The target is a DIP1984 family protein from Floricoccus, possibly a single domain of it: MKLAELLMERKDIQIKLAEIKERMNSVVRIQEGDTPEIDPLVLIKQFEETNKRLVKVVETIEKANQETLMDKGKTLAQALVAREGLRRQHLFYTSVINQASEKVHRYSNSEIKDIVTVDLADLHKKKDQIAKKLREIDAKIQEKNWNIEVEEK

The starting design is an 88-residue minibinder: SLIEKYEAAEEEAKALVEETAKAVKKMKDGKKKKELEKAVKEAKGQVEMLSNYGDFDPPEDEDEALEYAIDMLEIYIDYLEELKEEAQ

Predicted structure:
Amino acid sequence: MKLAELLMERKDIQIKLAEIKERMNSVVRIQEGDTPEIDPLVLIKQFEETNKRLVKVVETIEKANQETLMDKGKTLAQALVAREGLRRQHLFYTSVINQASEKVHRYSNSEIKDIVTVDLADLHKKKDQIAKKLREIDAKIQEKNWNIEVEEK
Amino acid sequence: SLIEKYEAAEEEAKALVEETAKAVKKMKDGKKKKELEKAVKEAKGQVEMLSNYGDFDPPEDEDEALEYAIDMLEIYIDYLEELKEEAQ
């Protein structure tokens, strides 16, 4: 199976664990005279089995991330960290540009004006450079996720 | 809602892929046309990946995964708008 398919399975398992927890909450305490929709012991066993599967899936993903080589000797795990750093930079530049462009109140004294304290042209250039790097690294990560075979048992 | 923002970004990105591809197709043959055709094709592939199952290595939290997908779709929207302007 592909690493991308295992990542999707991880998500499906997390959703299932949340659903089991919600069903358990509805049956752990009921009115006298009622019967639970499902046996709580069945839900406990389902949770435990599903959680064991999640642990194995996460271990397999972590191993694949650490063992898979990207360009220039970097691992997939390192590429994921770098991608998050680039995203954080991009979000920061976007936030600063948006704040500098936000309309301010003008009903105050006309001699006191707000000023932009940063070079917006330079920030737009930095944002564009980071956006390109982010697109490039994300595309490489996605390609690896779909081309790497993993064995999940 | 985050789901509504994601769906809007997805729809806009897909529309821009189509619009940009049409604009590039109308360009005169040459090196610039070939470069933009390749760039649009690559962007289309990434938008489709973000459309089907979001991000294949997102944060485990569902809201964070949607935020990541929205951020990436917006980056591709800006990129596609630049490509479309270059095709004119």

The site lies across the target's helices, where charged residues such as Arg10, Arg83, Arg87 and Asp138 mix with nonpolar ones such as Leu7, Leu80 and Leu134. The binder meets it with its second helix, its third helix and the loop between them. All structures and binding effects here are computed and would need experiments to confirm them. Each mutant is made from, and compared with, the best design so far, called the parent sequence.

## Mutant 1: positions 75 and 76

Does the I75R+Y76V mutant retain, exceed or fall short of the parent sequence's binding?

Result: It is predicted to retain it. In the binder's third helix, Arg75 trades isoleucine's contacts with target His90, Leu134 and Arg135 for a salt bridge to Asp128, though it sits near the like-charged Lys127. Val76 loses tyrosine's hold on target Arg135. The binder shifts, and gains and losses appear to cancel.

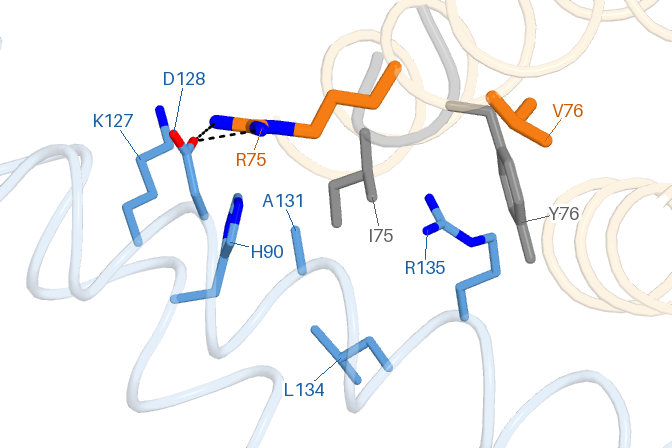
I75R+Y76V near target His90, Asp128 and Arg135, with old side chains gray, new ones orange and target residues blue. Throughout, dashed lines are the polar contacts of just the one model drawn; the text counts only contacts that most of the models share.

## Mutant 2: position 46

What does Q46M do to affinity?

Result: Nothing meaningful; predicted affinity holds steady. Gln46, in the binder's second helix, rests on target Ala139, while methionine lies against Asp138 and Gln142 instead. The parent sequence stays.

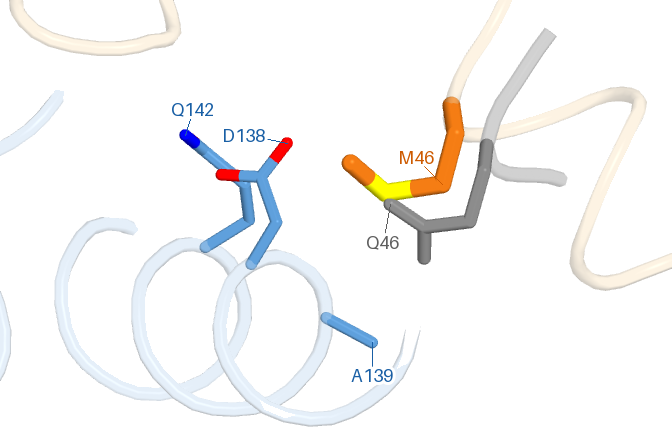
Q46M beside target Asp138, Ala139 and Gln142.

## Mutant 3: position 56

Does F56Q weaken the interaction?

Result: No, the modelled interaction is essentially unaffected. Phe56, in the binder's loop, only grazes the target. In a shifted pose, glutamine reaches target Leu7 and Leu80 and hydrogen-bonds to Asn65 and Asn145. Binder Tyr68 and Asp71 lose their polar links, perhaps offsetting that gain.

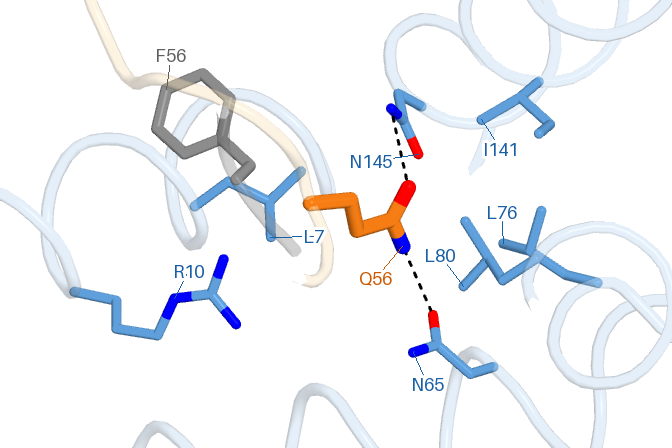
F56Q near target Leu7, Asn65 and Asn145, with the old binder laid onto the new pose.

## Mutant 4: position 56

Does the F56M mutant bind more tightly than the parent sequence?

Result: No, about as tightly, by prediction. The pose shifts and the flexible methionine settles against target Leu7, which phenylalanine only brushed, but the edit is not kept.

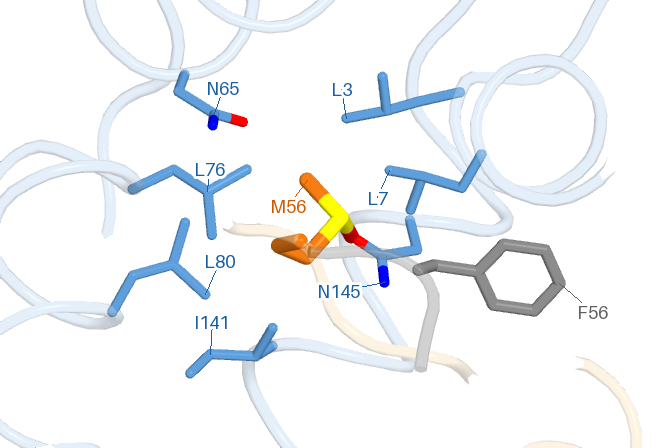
F56M near target Leu7 and Leu80, with the old binder laid onto the new pose.

## Mutant 5: position 57

Does D57N retain, exceed or fall short of the parent sequence's binding?

Result: It far exceeds it in the prediction. The binder's loop residue stays against target Leu7 and Leu80 but exchanges its salt bridge with Arg10 for hydrogen bonds to Asn65 and Asn145. The backbone of binder Gly54 and Asp55 also bonds to target Asn145. A neutral amide, able to donate hydrogen bonds as well as accept them, probably suits this partly greasy pocket better than a charge. D57N is carried forward.

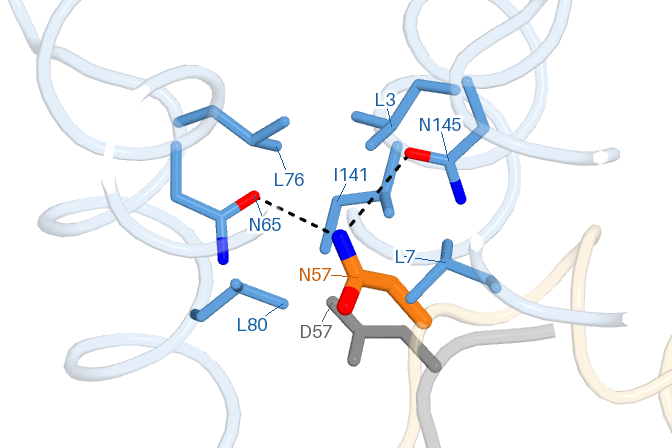
D57N among target Leu7, Asn65, Leu80 and Asn145.

## Mutant 6: positions 49 and 55

What does M49R+D55F do to affinity?

Result: It lowers predicted affinity. Arg49, in the binder's second helix, keeps methionine's contact with target Gln142 but not with Asp138. In the loop, Phe55 reaches target Ala4 and Met8 but cannot make aspartate's hydrogen bond to Trp146. Either edit could be responsible.

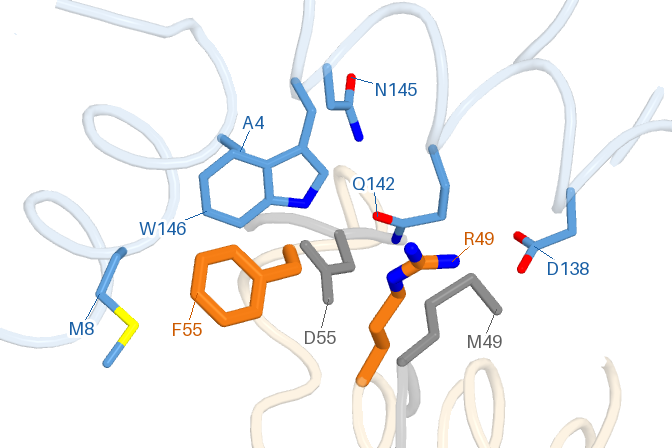
M49R+D55F near target Met8, Asp138, Gln142 and Trp146.

## Mutant 7: position 68

Does Y68F weaken the interaction?

Result: Yes, the computed interaction weakens sharply. The ring, on the binder's third helix, still lies against target Arg83 and Arg87, but without its hydroxyl it cannot hydrogen-bond to Asp138. Binder Tyr76 picks up that partner, apparently without making good the loss.

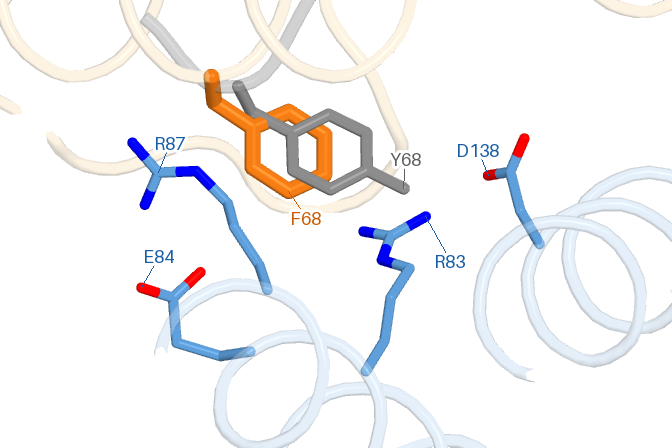
Y68F beside target Arg83, Arg87 and Asp138.

## Mutant 8: positions 60 and 72

Does the E60D+M72F mutant bind more tightly than the parent sequence?

Result: No, less tightly, as modelled. Asp60 in the binder's loop leaves target Val58 but forms a salt bridge with Arg10. Phe72 in the third helix adds target Arg83 and Asp138 to methionine's contact with Leu134. Despite these gains, binder Gly54 and Asp55 lose hydrogen bonds, which may explain the decline.

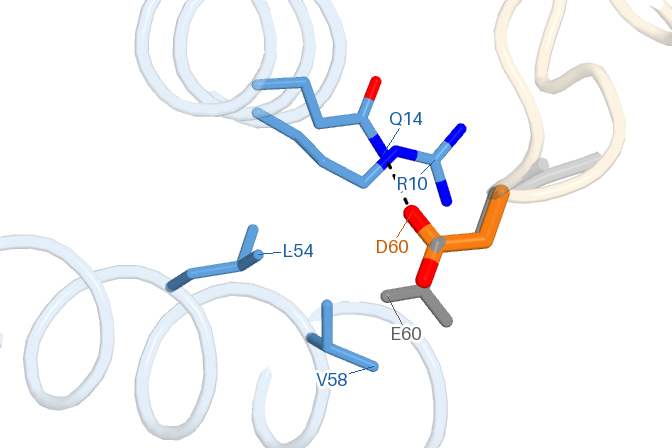
E60D near target Arg10, Gln14 and Val58.

## Mutant 9: positions 60 and 79

Does E60L+Y79F retain, exceed or fall short of the parent sequence's binding?

Result: It is expected to fall short. Binder Leu60 keeps the backbone hydrogen bond to target Gln14 but loses glutamate's contact with Arg10 and Val58. Phe79, in the third helix, leans on target Arg135 as tyrosine did. Loop bonds to target Asn145 also disappear, and neither edit can be singled out.

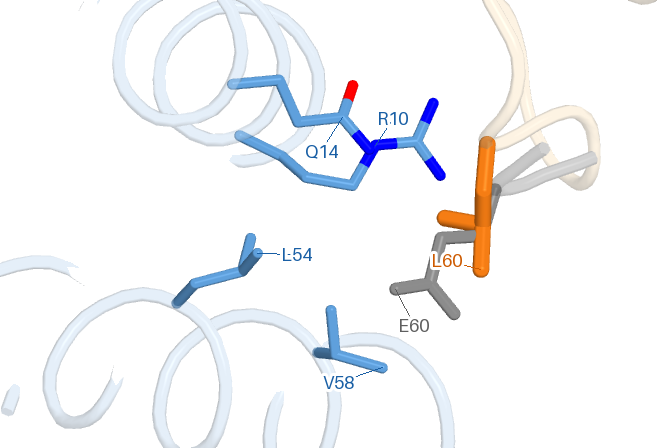
E60L near target Arg10, Gln14 and Val58.

## Mutant 10: position 57

What does N57Y do to affinity?

Result: It greatly lowers predicted affinity. Binder Tyr57 makes no lasting contact, abandoning asparagine's place among target Leu7, Asn65, Leu80 and Asn145, and the pose shifts. The ring is probably too large for the pocket.

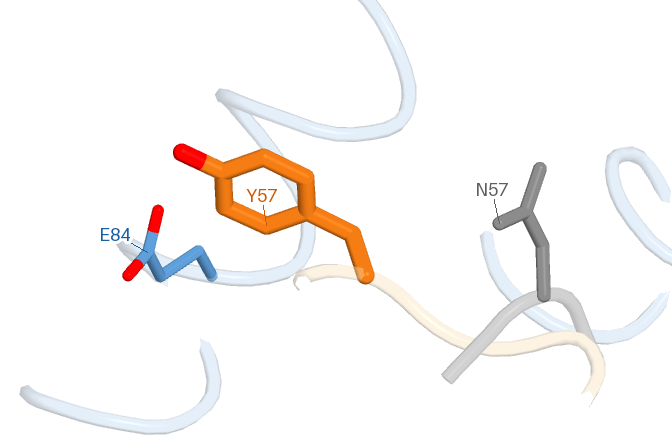
N57Y with target Glu84, the old binder laid onto the new pose.

## Mutant 11: position 58

Does P58L weaken the interaction?

Result: Yes, it weakens the modelled interaction. Leucine preserves proline's backbone hydrogen bond to target Arg10, yet binder Gly54 and Asp55 lose contacts with target Asn145 and Trp146, respectively. Proline's rigid ring may help hold the loop in shape.

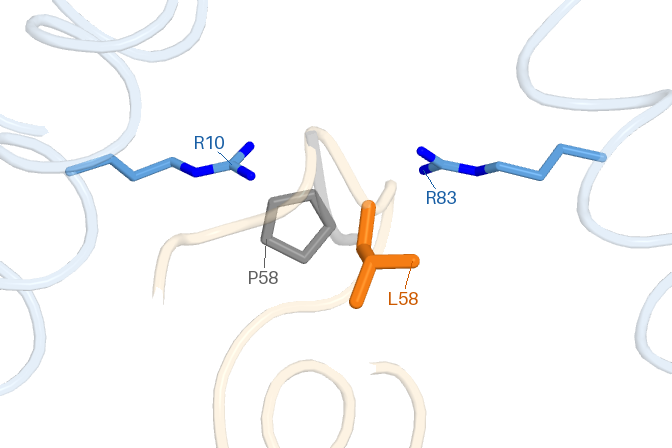
P58L near target Arg10 and Arg83.

## Mutant 12: positions 46 and 56

Does the Q46M+F56M mutant bind more tightly than the parent sequence?

Result: Yes, it is predicted to bind far more tightly. Binder Met46 lies across target Asp138, Ala139 and Gln142, a surface glutamine hardly reaches in this parent. Met56 keeps phenylalanine's backbone bond to target Arg83 and adds both a backbone bond and close contact with Gln142. Flexible, nonpolar chains plausibly fit this surface well. Each edit was neutral alone before D57N, so the gain may depend on their pairing, on binder Asn57, or both. Both edits are carried forward.

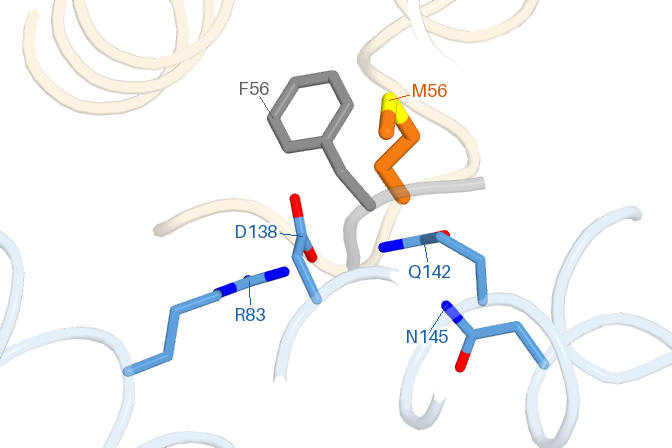
F56M near target Arg83, Asp138 and Gln142.

## Mutant 13: positions 55 and 56

Does D55V+M56Q retain, exceed or fall short of the parent sequence's binding?

Result: It falls far short in the prediction. Binder Val55 loses aspartate's contacts with target Ala4 and Met8. Gln56 leaves target Gln142 for Leu7, Asn65 and Leu80, the pocket used by binder Asn57. The pose shifts, and binder Pro58 and Glu60 lose backbone hydrogen bonds. Competition for the pocket is plausible, though valine may contribute too.

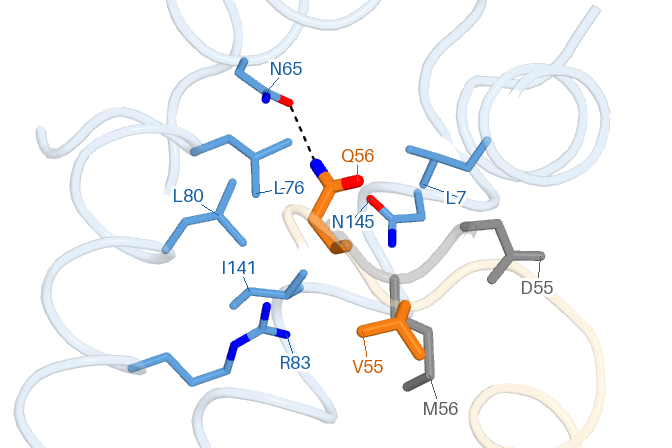
D55V+M56Q near target Leu7, Asn65 and Leu80, with the old binder laid onto the new pose.

## Mutant 14: position 68

What does Y68F do to affinity in the current parent sequence?

Result: It lowers computed affinity steeply. Binder Phe68 still rests on target Arg83 and Arg87 but lacks tyrosine's hydrogen bonds to Arg83 and Asp138. The same outcome in two parents suggests that the hydroxyl matters in this pose, although the shifted mutants 1 and 3 lost these bonds without a net cost.

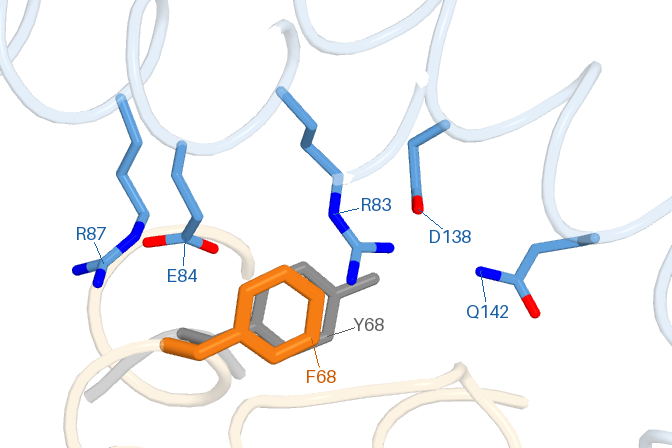
Y68F among target Arg83, Arg87 and Asp138.

## Mutant 15: position 55

Does D55G weaken the interaction?

Result: No, the predicted interaction tightens. Glycine gives up aspartate's contacts with target Ala4 and Met8, while binder Asn52 now meets Met8. The contacts alone do not explain the gain; glycine may ease the loop's turn or remove a charge from nonpolar surroundings. D55G is carried forward.

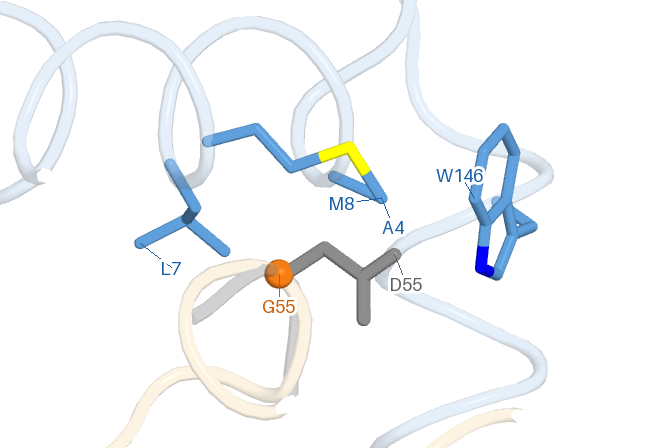
D55G near target Ala4, Leu7, Met8 and Trp146.

## Mutant 16: positions 60 and 67

Does the E60A+E67A mutant bind more tightly than the parent sequence?

Result: No, about as tightly, by prediction. Binder Ala60 loses glutamate's contact with target Arg10 and its backbone bond to Gln14. Position 67, in the third helix, only skims target Arg87 either way. Neither glutamate seems essential here, and the parent sequence stays.

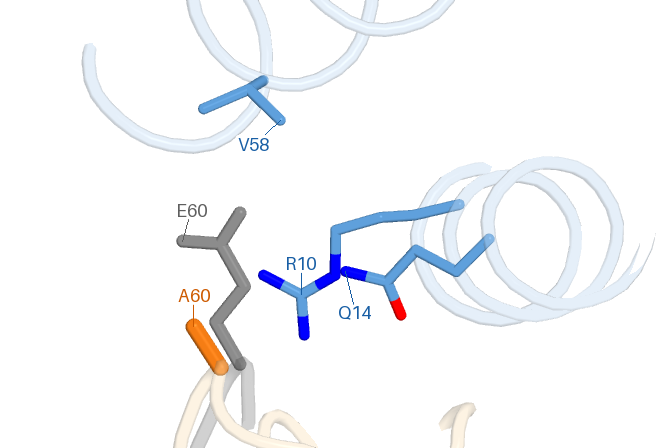
E60A near target Arg10, Gln14 and Val58.

## What this target wants

The best design carries Q46M+D55G+F56M+D57N and is predicted to bind far better than the start, with a confidently modelled interface: SLIEKYEAAEEEAKALVEETAKAVKKMKDGKKKKELEKAVKEAKGMVEMLSNYGGMNPPEDEDEALEYAIDMLEIYIDYLEELKEEAQ

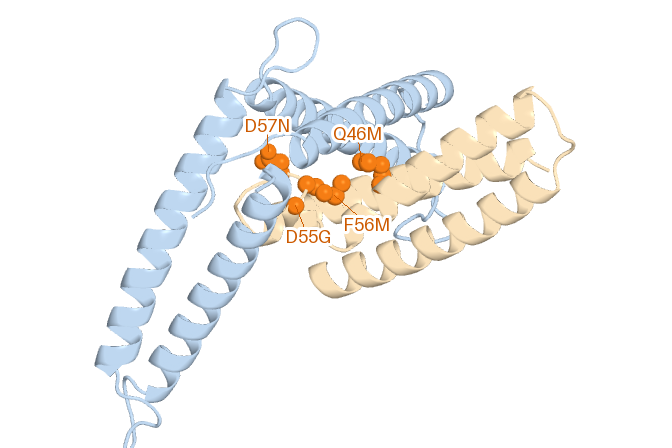
The final complex, with the target pale blue, the binder pale orange and side chains that differ from the start as orange spheres.

The predictions favor a well-seated binder loop. They prefer a small neutral amide at position 57, lying against target Leu7 and Leu80 and bonding to Asn65, with glycine at 55 and proline at 58. Alongside it, they favor methionines at binder positions 46 and 56, taken as a pair, against target Gln142.

On the binder's third helix, they favor tyrosine at 68, bridging target Arg83 and Asp138. Binder Asp71 pairs with target Arg87, and Met72, Ile75, Tyr76 and Tyr79 cover the patch around target Leu134 and Arg135, though none of these was tested alone.

The predictions argue against aspartate or a bulky ring at binder position 57, removing the hydroxyl at 68, and leucine at 58. They also discourage adding local contacts at the expense of the loop's hold on the target.